# Exploring a minibinder interface on EspC

A tryptophan juts from one helix of the binding site, beside a second helix lined with small side chains. This surface belongs to the excreted virulence factor EspC from Actinomycetes, the target of a 94-residue minibinder. All structures and outcomes here are computed, and none has been measured.

Target: MPDHPLESIYNARTELENAAQSQRHTRLDEMDWTAYGSALVGTLGAMAAFAGELVSQIDENDRERLYRHALQDHPHEALDRAVEHLSSLRQVLNQASEQAQGYWAEVQHIQETTALPSDETGDSR

Starting binder: MKKKKVTVNDVLKEANKLAKKLYKASKTKDPEKLKKEFKELFKMLKKLKRLLKRFKEENEEDDDDVSEDELQQLTKYISSLQSWLKIVYKKFKQ

In silico complex, binder last:
Amino acid sequence: MPDHPLESIYNARTELENAAQSQRHTRLDEMDWTAYGSALVGTLGAMAAFAGELVSQIDENDRERLYRHALQDHPHEALDRAVEHLSSLRQVLNQASEQAQGYWAEVQHIQETTALPSDETGDSR
Amino acid sequence: MKKKKVTVNDVLKEANKLAKKLYKASKTKDPEKLKKEFKELFKMLKKLKRLLKRFKEENEEDDDDVSEDELQQLTKYISSLQSWLKIVYKKFKQ
Repeated sequence: MPDHPLESIYNARTELENAAQSQRHTRLDEMDWTAYGSALVGTLGAMAAFAGELVSQIDENDRERLYRHALQDHPHEALDRAVEHLSSLRQVLNQASEQAQGYWAEVQHIQETTALPSDETGDSR
Repeated sequence: MKKKKVTVNDVLKEANKLAKKLYKASKTKDPEKLKKEFKELFKMLKKLKRLLKRFKEENEEDDDDVSEDELQQLTKYISSLQSWLKIVYKKFKQ
């Protein structure tokens, strides 16, 4: 009952949906924007690592079992294509992480060059 | 002898912990709390850097598990966390 990874994936999807909805009425300061950079990079990295684990398990642990139950002409070709898609997904997620890193770098540069008085943005006292 | 090999996920988990705590410190107003938080943050950064170094060494021997791109992304991530910590710490010292 606990420990099925699919439940964790469903929960992660739900939390991302909730975050996106909440963002519509959330005001962010400079530290928040920087933290989002870190959060995006980390989230994409975790997705890529999960995809890599699925590839590893299909290739090493489950391919023979799935193959033995198939009576069709080309069961291993379908598995090969599935693995190719997962490997490509992992690669695309790494490229997406590069874009999140670029966003993060730009926000950090803004922070580094901004001389902050005491109560800067969002509080015009 | 059965030392567990460091994975991408192990490094990401530790980096994530540091990122969350750093964000919390960036919002902390109490100087005495901040002093303690920075002490812990610098310890966590050292641990994370050691973990990354170990990950790199272990994956030099087994190069087909981790792509060069993934290694580069982890290295950039940790470098960016260090830069972020420096920014927050400089503001505390003012």

That tryptophan is target W104. The binder's third helix covers it with Y77, S80 and L81, while its first helix offers Y23 and K27 to an acidic patch around target D32. Each step makes substitutions in the best design so far, called the reference.

## Step 1: Q73D, L81F, K91E

What do two acids and a ring do in helix 3?

Prediction: The variant ranks far worse and has no reliable pose. Binder Q73 and L81 originally meet target Q101 and W104. K91 forms a salt bridge with target E30, which glutamate could turn into repulsion.

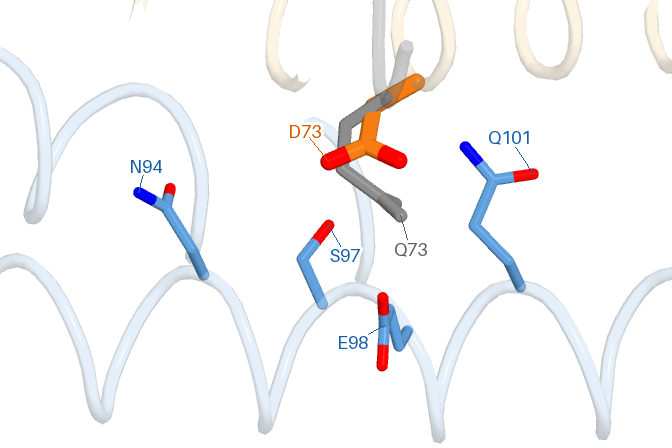
Q73D overlaid on the reference pose near target N94, E98 and Q101, with the old side chain gray, the new orange and target residues blue. The close-ups each come from a single predicted structure, whose polar contacts are dashed; some don't hold up in repeat predictions, and the text doesn't count them.

## Step 2: L12V, E70F

How do a shorter side chain and an aromatic one fare?

Prediction: They are inferior by the score, and the binder's placement is uncertain. Phenylalanine cannot keep E70's salt bridge to target R90, and valine may fall short of target G45.

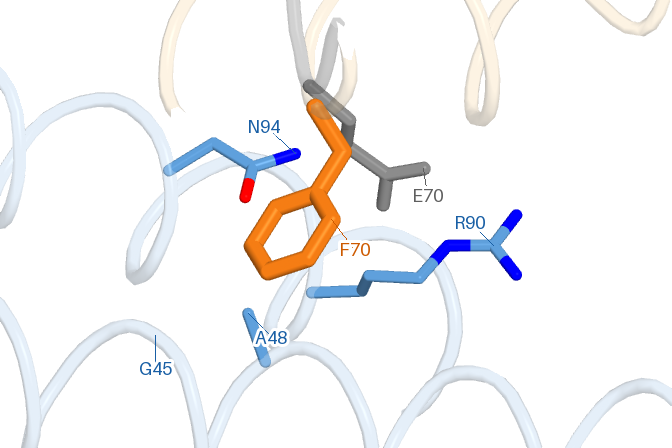
E70F near target R90 and N94.

## Step 3: A19E, K91A

What if helix 1 gains a charge and helix 3 loses one?

Prediction: The design ranks worse, with no dependable pose. Binder A19 only grazes target S38, where an acid may fit poorly, and alanine cannot replace K91's salt bridge.

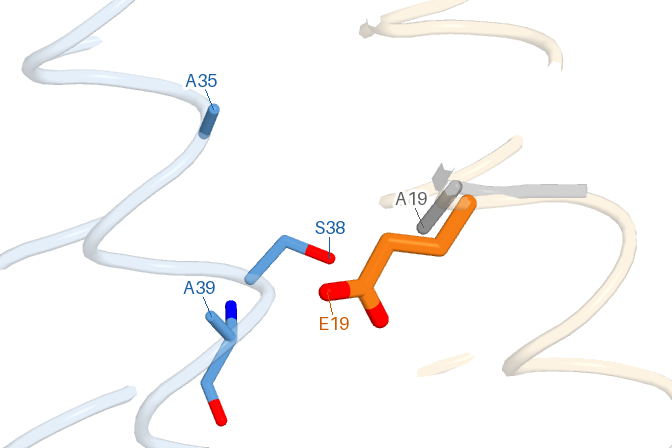
A19E near target A35, S38 and A39.

## Step 4: A19L, Y23F

Does a more hydrophobic helix 1 suit the site?

Prediction: The pair is predicted to be very harmful. The pose is unresolved, but phenylalanine lacks the hydroxyl that Y23 offers target D32, and leucine may crowd target S38.

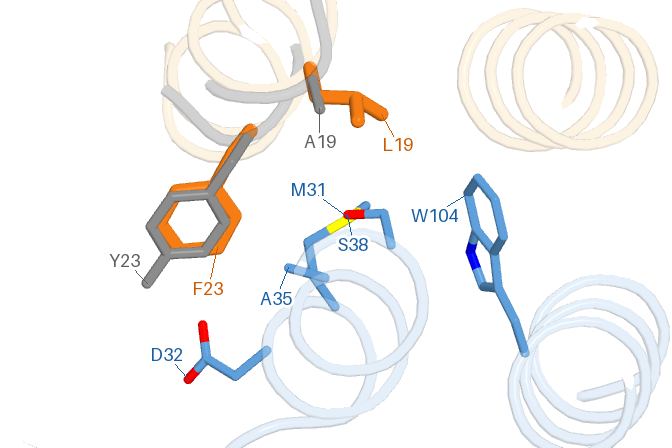
Y23F and A19L near target D32, A35 and S38.

## Step 5: F55L, E70D, S80G

What happens when three side chains shrink?

Prediction: The modelled interface improves greatly, and this design becomes the reference. Binder D70 keeps the salt bridge to target R90. G80 gives up serine's packing against target W104 but retains the backbone hydrogen bond to target Q108, and binder D69 gains a hydrogen bond to target N94. Position 55, in helix 2, has no lasting target contact either way. Glycine may let the helices settle closer, though no substitution can be credited alone.

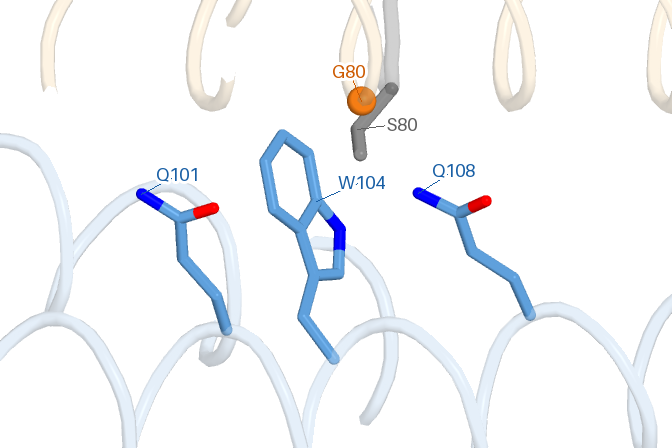
S80G near target W104 and Q108.

## Step 6: Q73E, I87R, K91R

Can helix 3 take more charge?

Prediction: It ranks worse. Binder E73 hydrogen-bonds to target S97 and Q101, but puts a negative charge beside target E98, glutamine's former partner. R87 loses contact with target E112, and R91 leaves the backbone of target Q111 and T114 for E30 and M31.

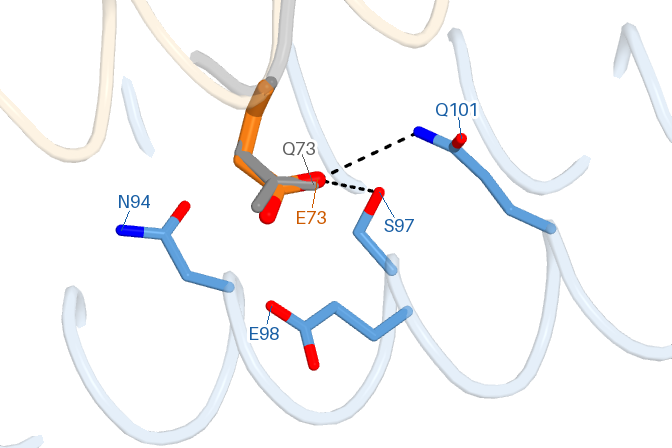
Q73E near target S97, E98 and Q101.

## Step 7: P31S, W84R

Can arginine stand in for tryptophan?

Prediction: The pair is predicted to destabilize the complex severely. Binder R84 still reaches target T34 and Q111 but loses A35 and S38, small residues that probably suit a broad ring. Binder position 31, in helix 2, stays off the interface.

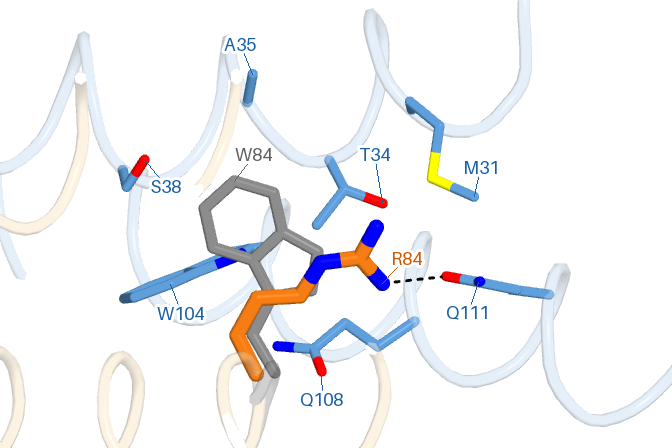
W84R near target T34, A35, S38 and Q111.

## Step 8: D65N, Y77H

What about a neutral loop residue and a smaller ring?

Prediction: The design is superior by the score, so both substitutions join the reference. Binder D65 only brushes target R90, whereas N65 makes a backbone hydrogen bond with it and also bonds to target S56. H77 stays against target V41 and W104 while losing S38 and G42. The loop's new bonds may outweigh that loss, but the two effects cannot be separated.

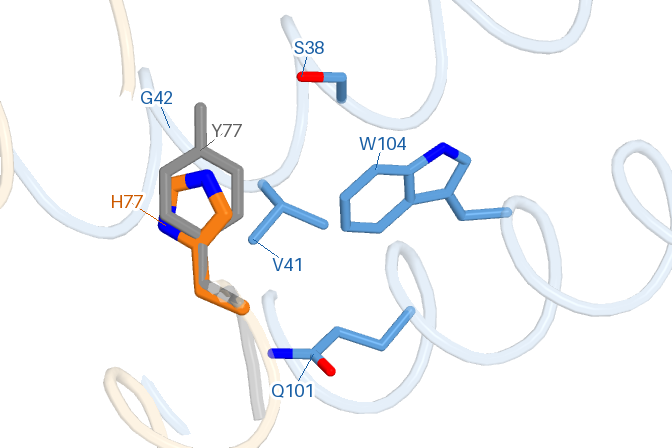
Y77H near target S38, V41 and W104.

## Step 9: L12I, A19S, L81Y

How do a leucine isomer and two new hydroxyls fare?

Prediction: They rank far worse. Binder I12 still covers target G45 and A46, S19 gains a hydrogen bond to target S38, and Y81 touches target S38 as well as W104. These contacts do not explain the drop.

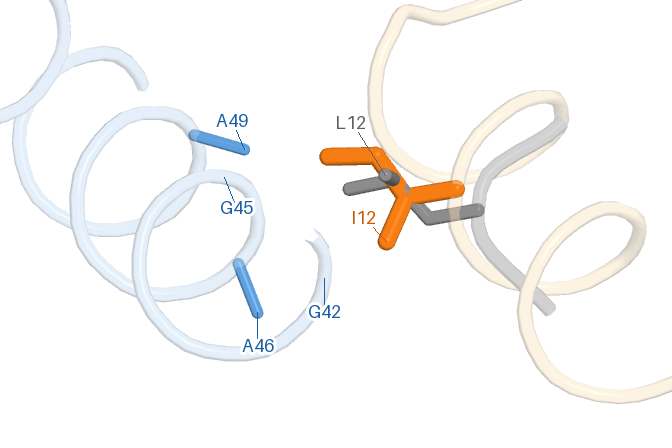
L12I near target G45 and A46.

## Step 10: Q73M, K76G, S83P

What if helix 3 sheds three polar side chains?

Prediction: The modelled interface deteriorates sharply. Binder M73 trades target N94, E98 and Q101 for G45. G76 loses lysine's packing against target Q101, and P83 loses serine's hydrogen bond to target Q108. Glycine and proline may also weaken the helix here.

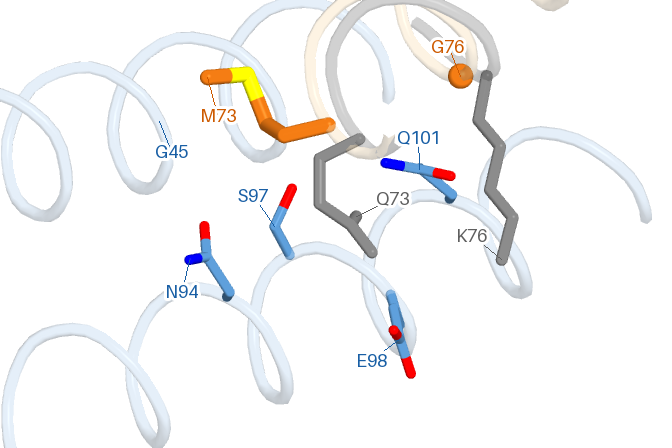
Q73M and K76G near target G45, E98 and Q101.

## Step 11: W84H, K91L

Do histidine and leucine suit the end of helix 3?

Prediction: They are predicted to be very harmful. Binder H84 bonds to target Q111 but no longer covers target A35 and S38. L91 rests against target A115, with no amino group to offer the target's backbone.

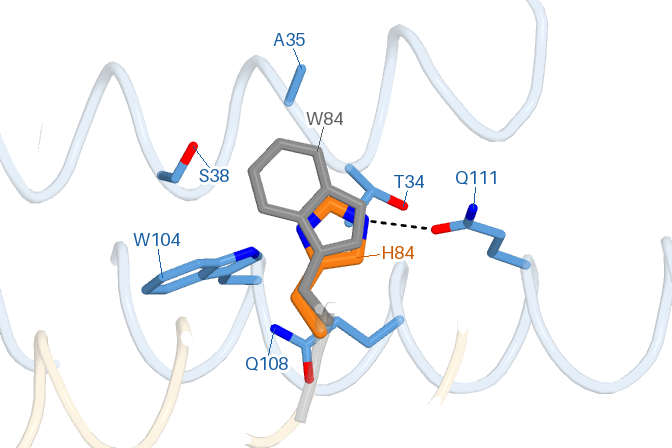
W84H near target T34, A35, S38 and Q111.

## Step 12: S67T, W84M

Can a flexible hydrophobic chain replace the ring?

Prediction: The variant ranks worse. Binder M84 keeps target T34 and A35 but misses S38, perhaps because it is narrower than tryptophan. Binder loop position 67 just skims target R90 before and after.

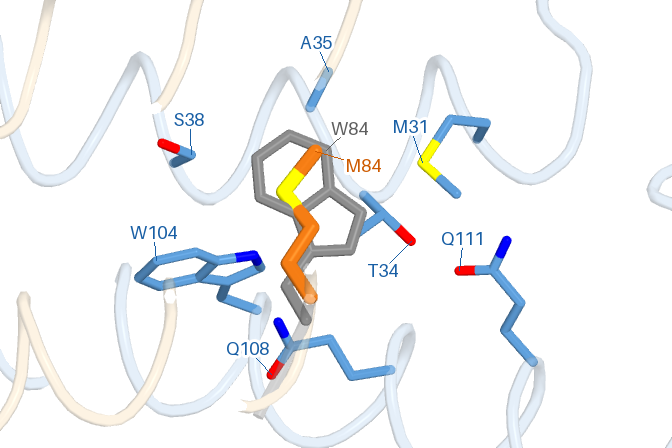
W84M near target T34, A35 and S38.

## Step 13: S67W, W84Y

What if the loop gets tryptophan and the helix tyrosine?

Prediction: The result is inferior by the score. Binder W67 now lies against target G52 and R90, and Y84 keeps tryptophan's partners while adding target W104. The cost may lie elsewhere, as binder N65 and D69 lose hydrogen bonds to target R90 and N94.

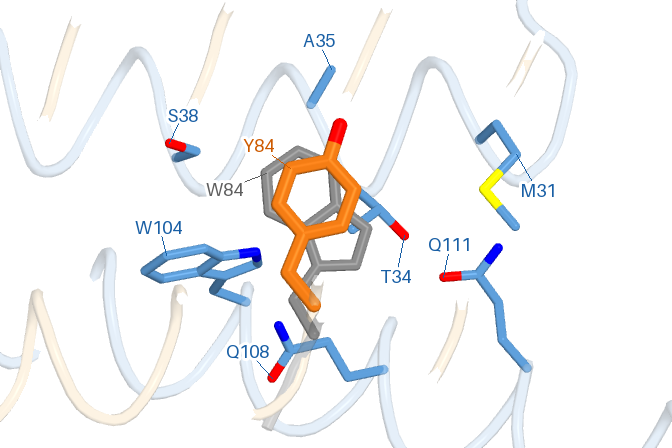
W84Y near target T34, S38 and W104.

## Step 14: L12F, A19Q, D69E

Is there room for three larger side chains?

Prediction: The design ranks far worse. Binder Q19 bonds to target S38, and E69 swaps target N94 for a salt bridge with R90. But F12 hardly meets target G45 and A46, and binder N65, Q73 and S83 lose hydrogen bonds, suggesting a shifted fit.

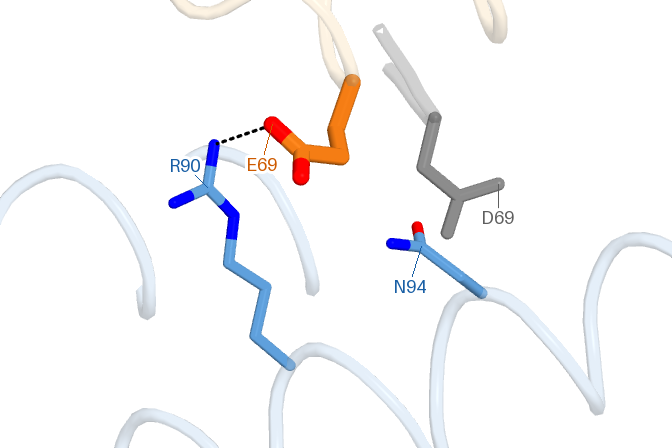
D69E near target R90 and N94.

## Step 15: V88I, K91E

How does a charge reversal near the binder's end play out?

Prediction: The modelled interface deteriorates. Binder position 88 remains at the fringe of target Q111. E91 touches target A115 and loses lysine's bonds to the target's backbone, plausibly because a carboxylate cannot donate hydrogen bonds.

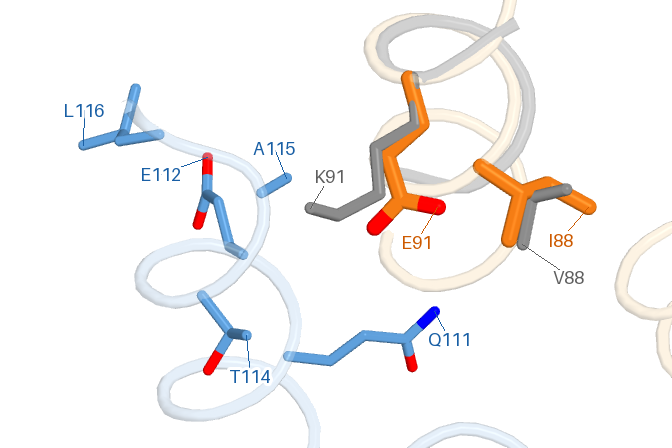
K91E and V88I near target Q111, T114 and A115.

## Step 16: K76Y, L81F, I87W

What do three more aromatics do for helix 3?

Prediction: They are predicted to destabilize the complex greatly, leaving no trustworthy pose. The original side chains fit against target Q101, W104 and the stretch from Q108 to E112, where rings may be too bulky.

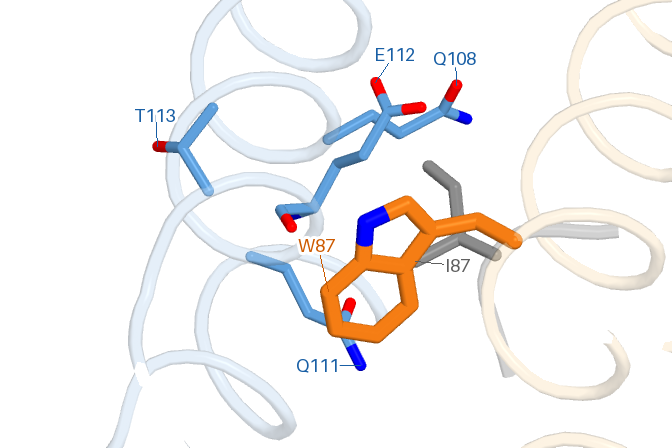
I87W overlaid on the reference pose near target Q108, Q111 and E112.

## Step 17: Y23K, K76R, L81K

Does this acidic target welcome more positive charge?

Prediction: The variant is far inferior by the score and cannot be placed reliably. Likely costs are losing Y23's ring against target D32 and A35, and putting a charge where L81 meets target W104.

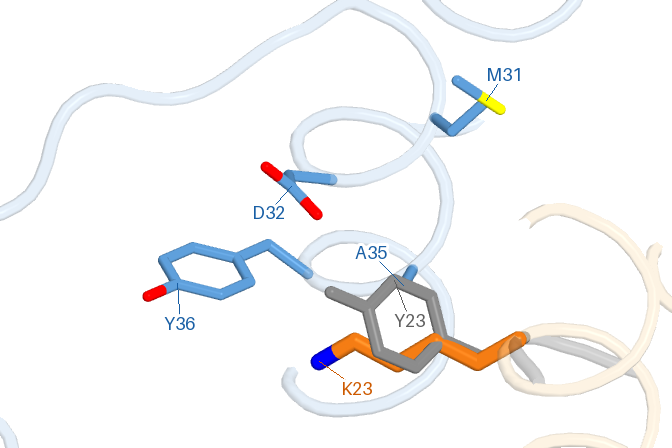
Y23K overlaid on the reference pose near target D32 and A35.

## Step 18: K76S, I87D

How do two short polar side chains compare?

Prediction: They rank far worse. Binder S76 scarcely reaches target Q101. D87 loses isoleucine's packing against target Q108, Q111 and E112, and probably repels the last of these.

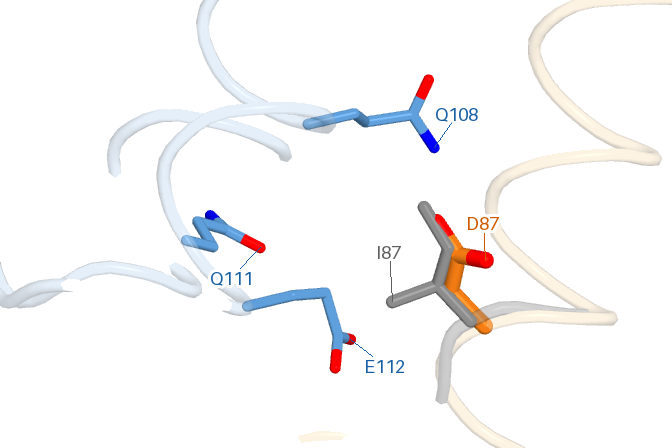
I87D near target Q108, Q111 and E112.

## The final design: F55L, D65N, E70D, Y77H, S80G

The best design is that of step 8, which also carries the substitutions from step 5. It ranks far better than the start, and its interface is predicted with confidence.

Final binder: MKKKKVTVNDVLKEANKLAKKLYKASKTKDPEKLKKEFKELFKMLKKLKRLLKRLKEENEEDDDNVSEDDLQQLTKHISGLQSWLKIVYKKFKQ

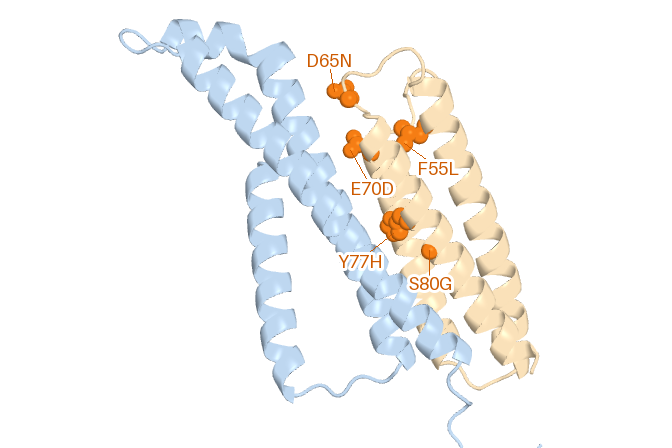
The final complex, with the target pale blue, the binder pale orange and side chains that differ from the start as orange spheres.

## What EspC wants from a binder

Substitutions always come in groups here, so preferences at single positions are inferences.

The predictions favor a compact face against target W104, formed by binder H77, G80 and L81. Beside it, they favor the broad ring of binder W84 over target T34, A35 and S38, and an aliphatic I87 against target Q108, Q111 and E112. In helix 1, they favor L12 over target G45 and A46, with a small A19.

Polar side chains hold the edges of the modelled interface. Binder Y23 and K27 meet the acidic patch at target D29 and D32. A neutral N65 and the short acids D69 and D70 engage target S56, N94 and R90, respectively. Binder Q73, K76 and S83 follow the target helix from E98 to Q108, and binder K91 donates hydrogen bonds to the target's backbone.

The predictions disfavor designs with acids at binder positions 73, 87 or 91, anything larger than alanine at 19, rings or lysine at 81, proline at 83, or any of the tested replacements for W84. Added contacts alone do not ensure a better rank.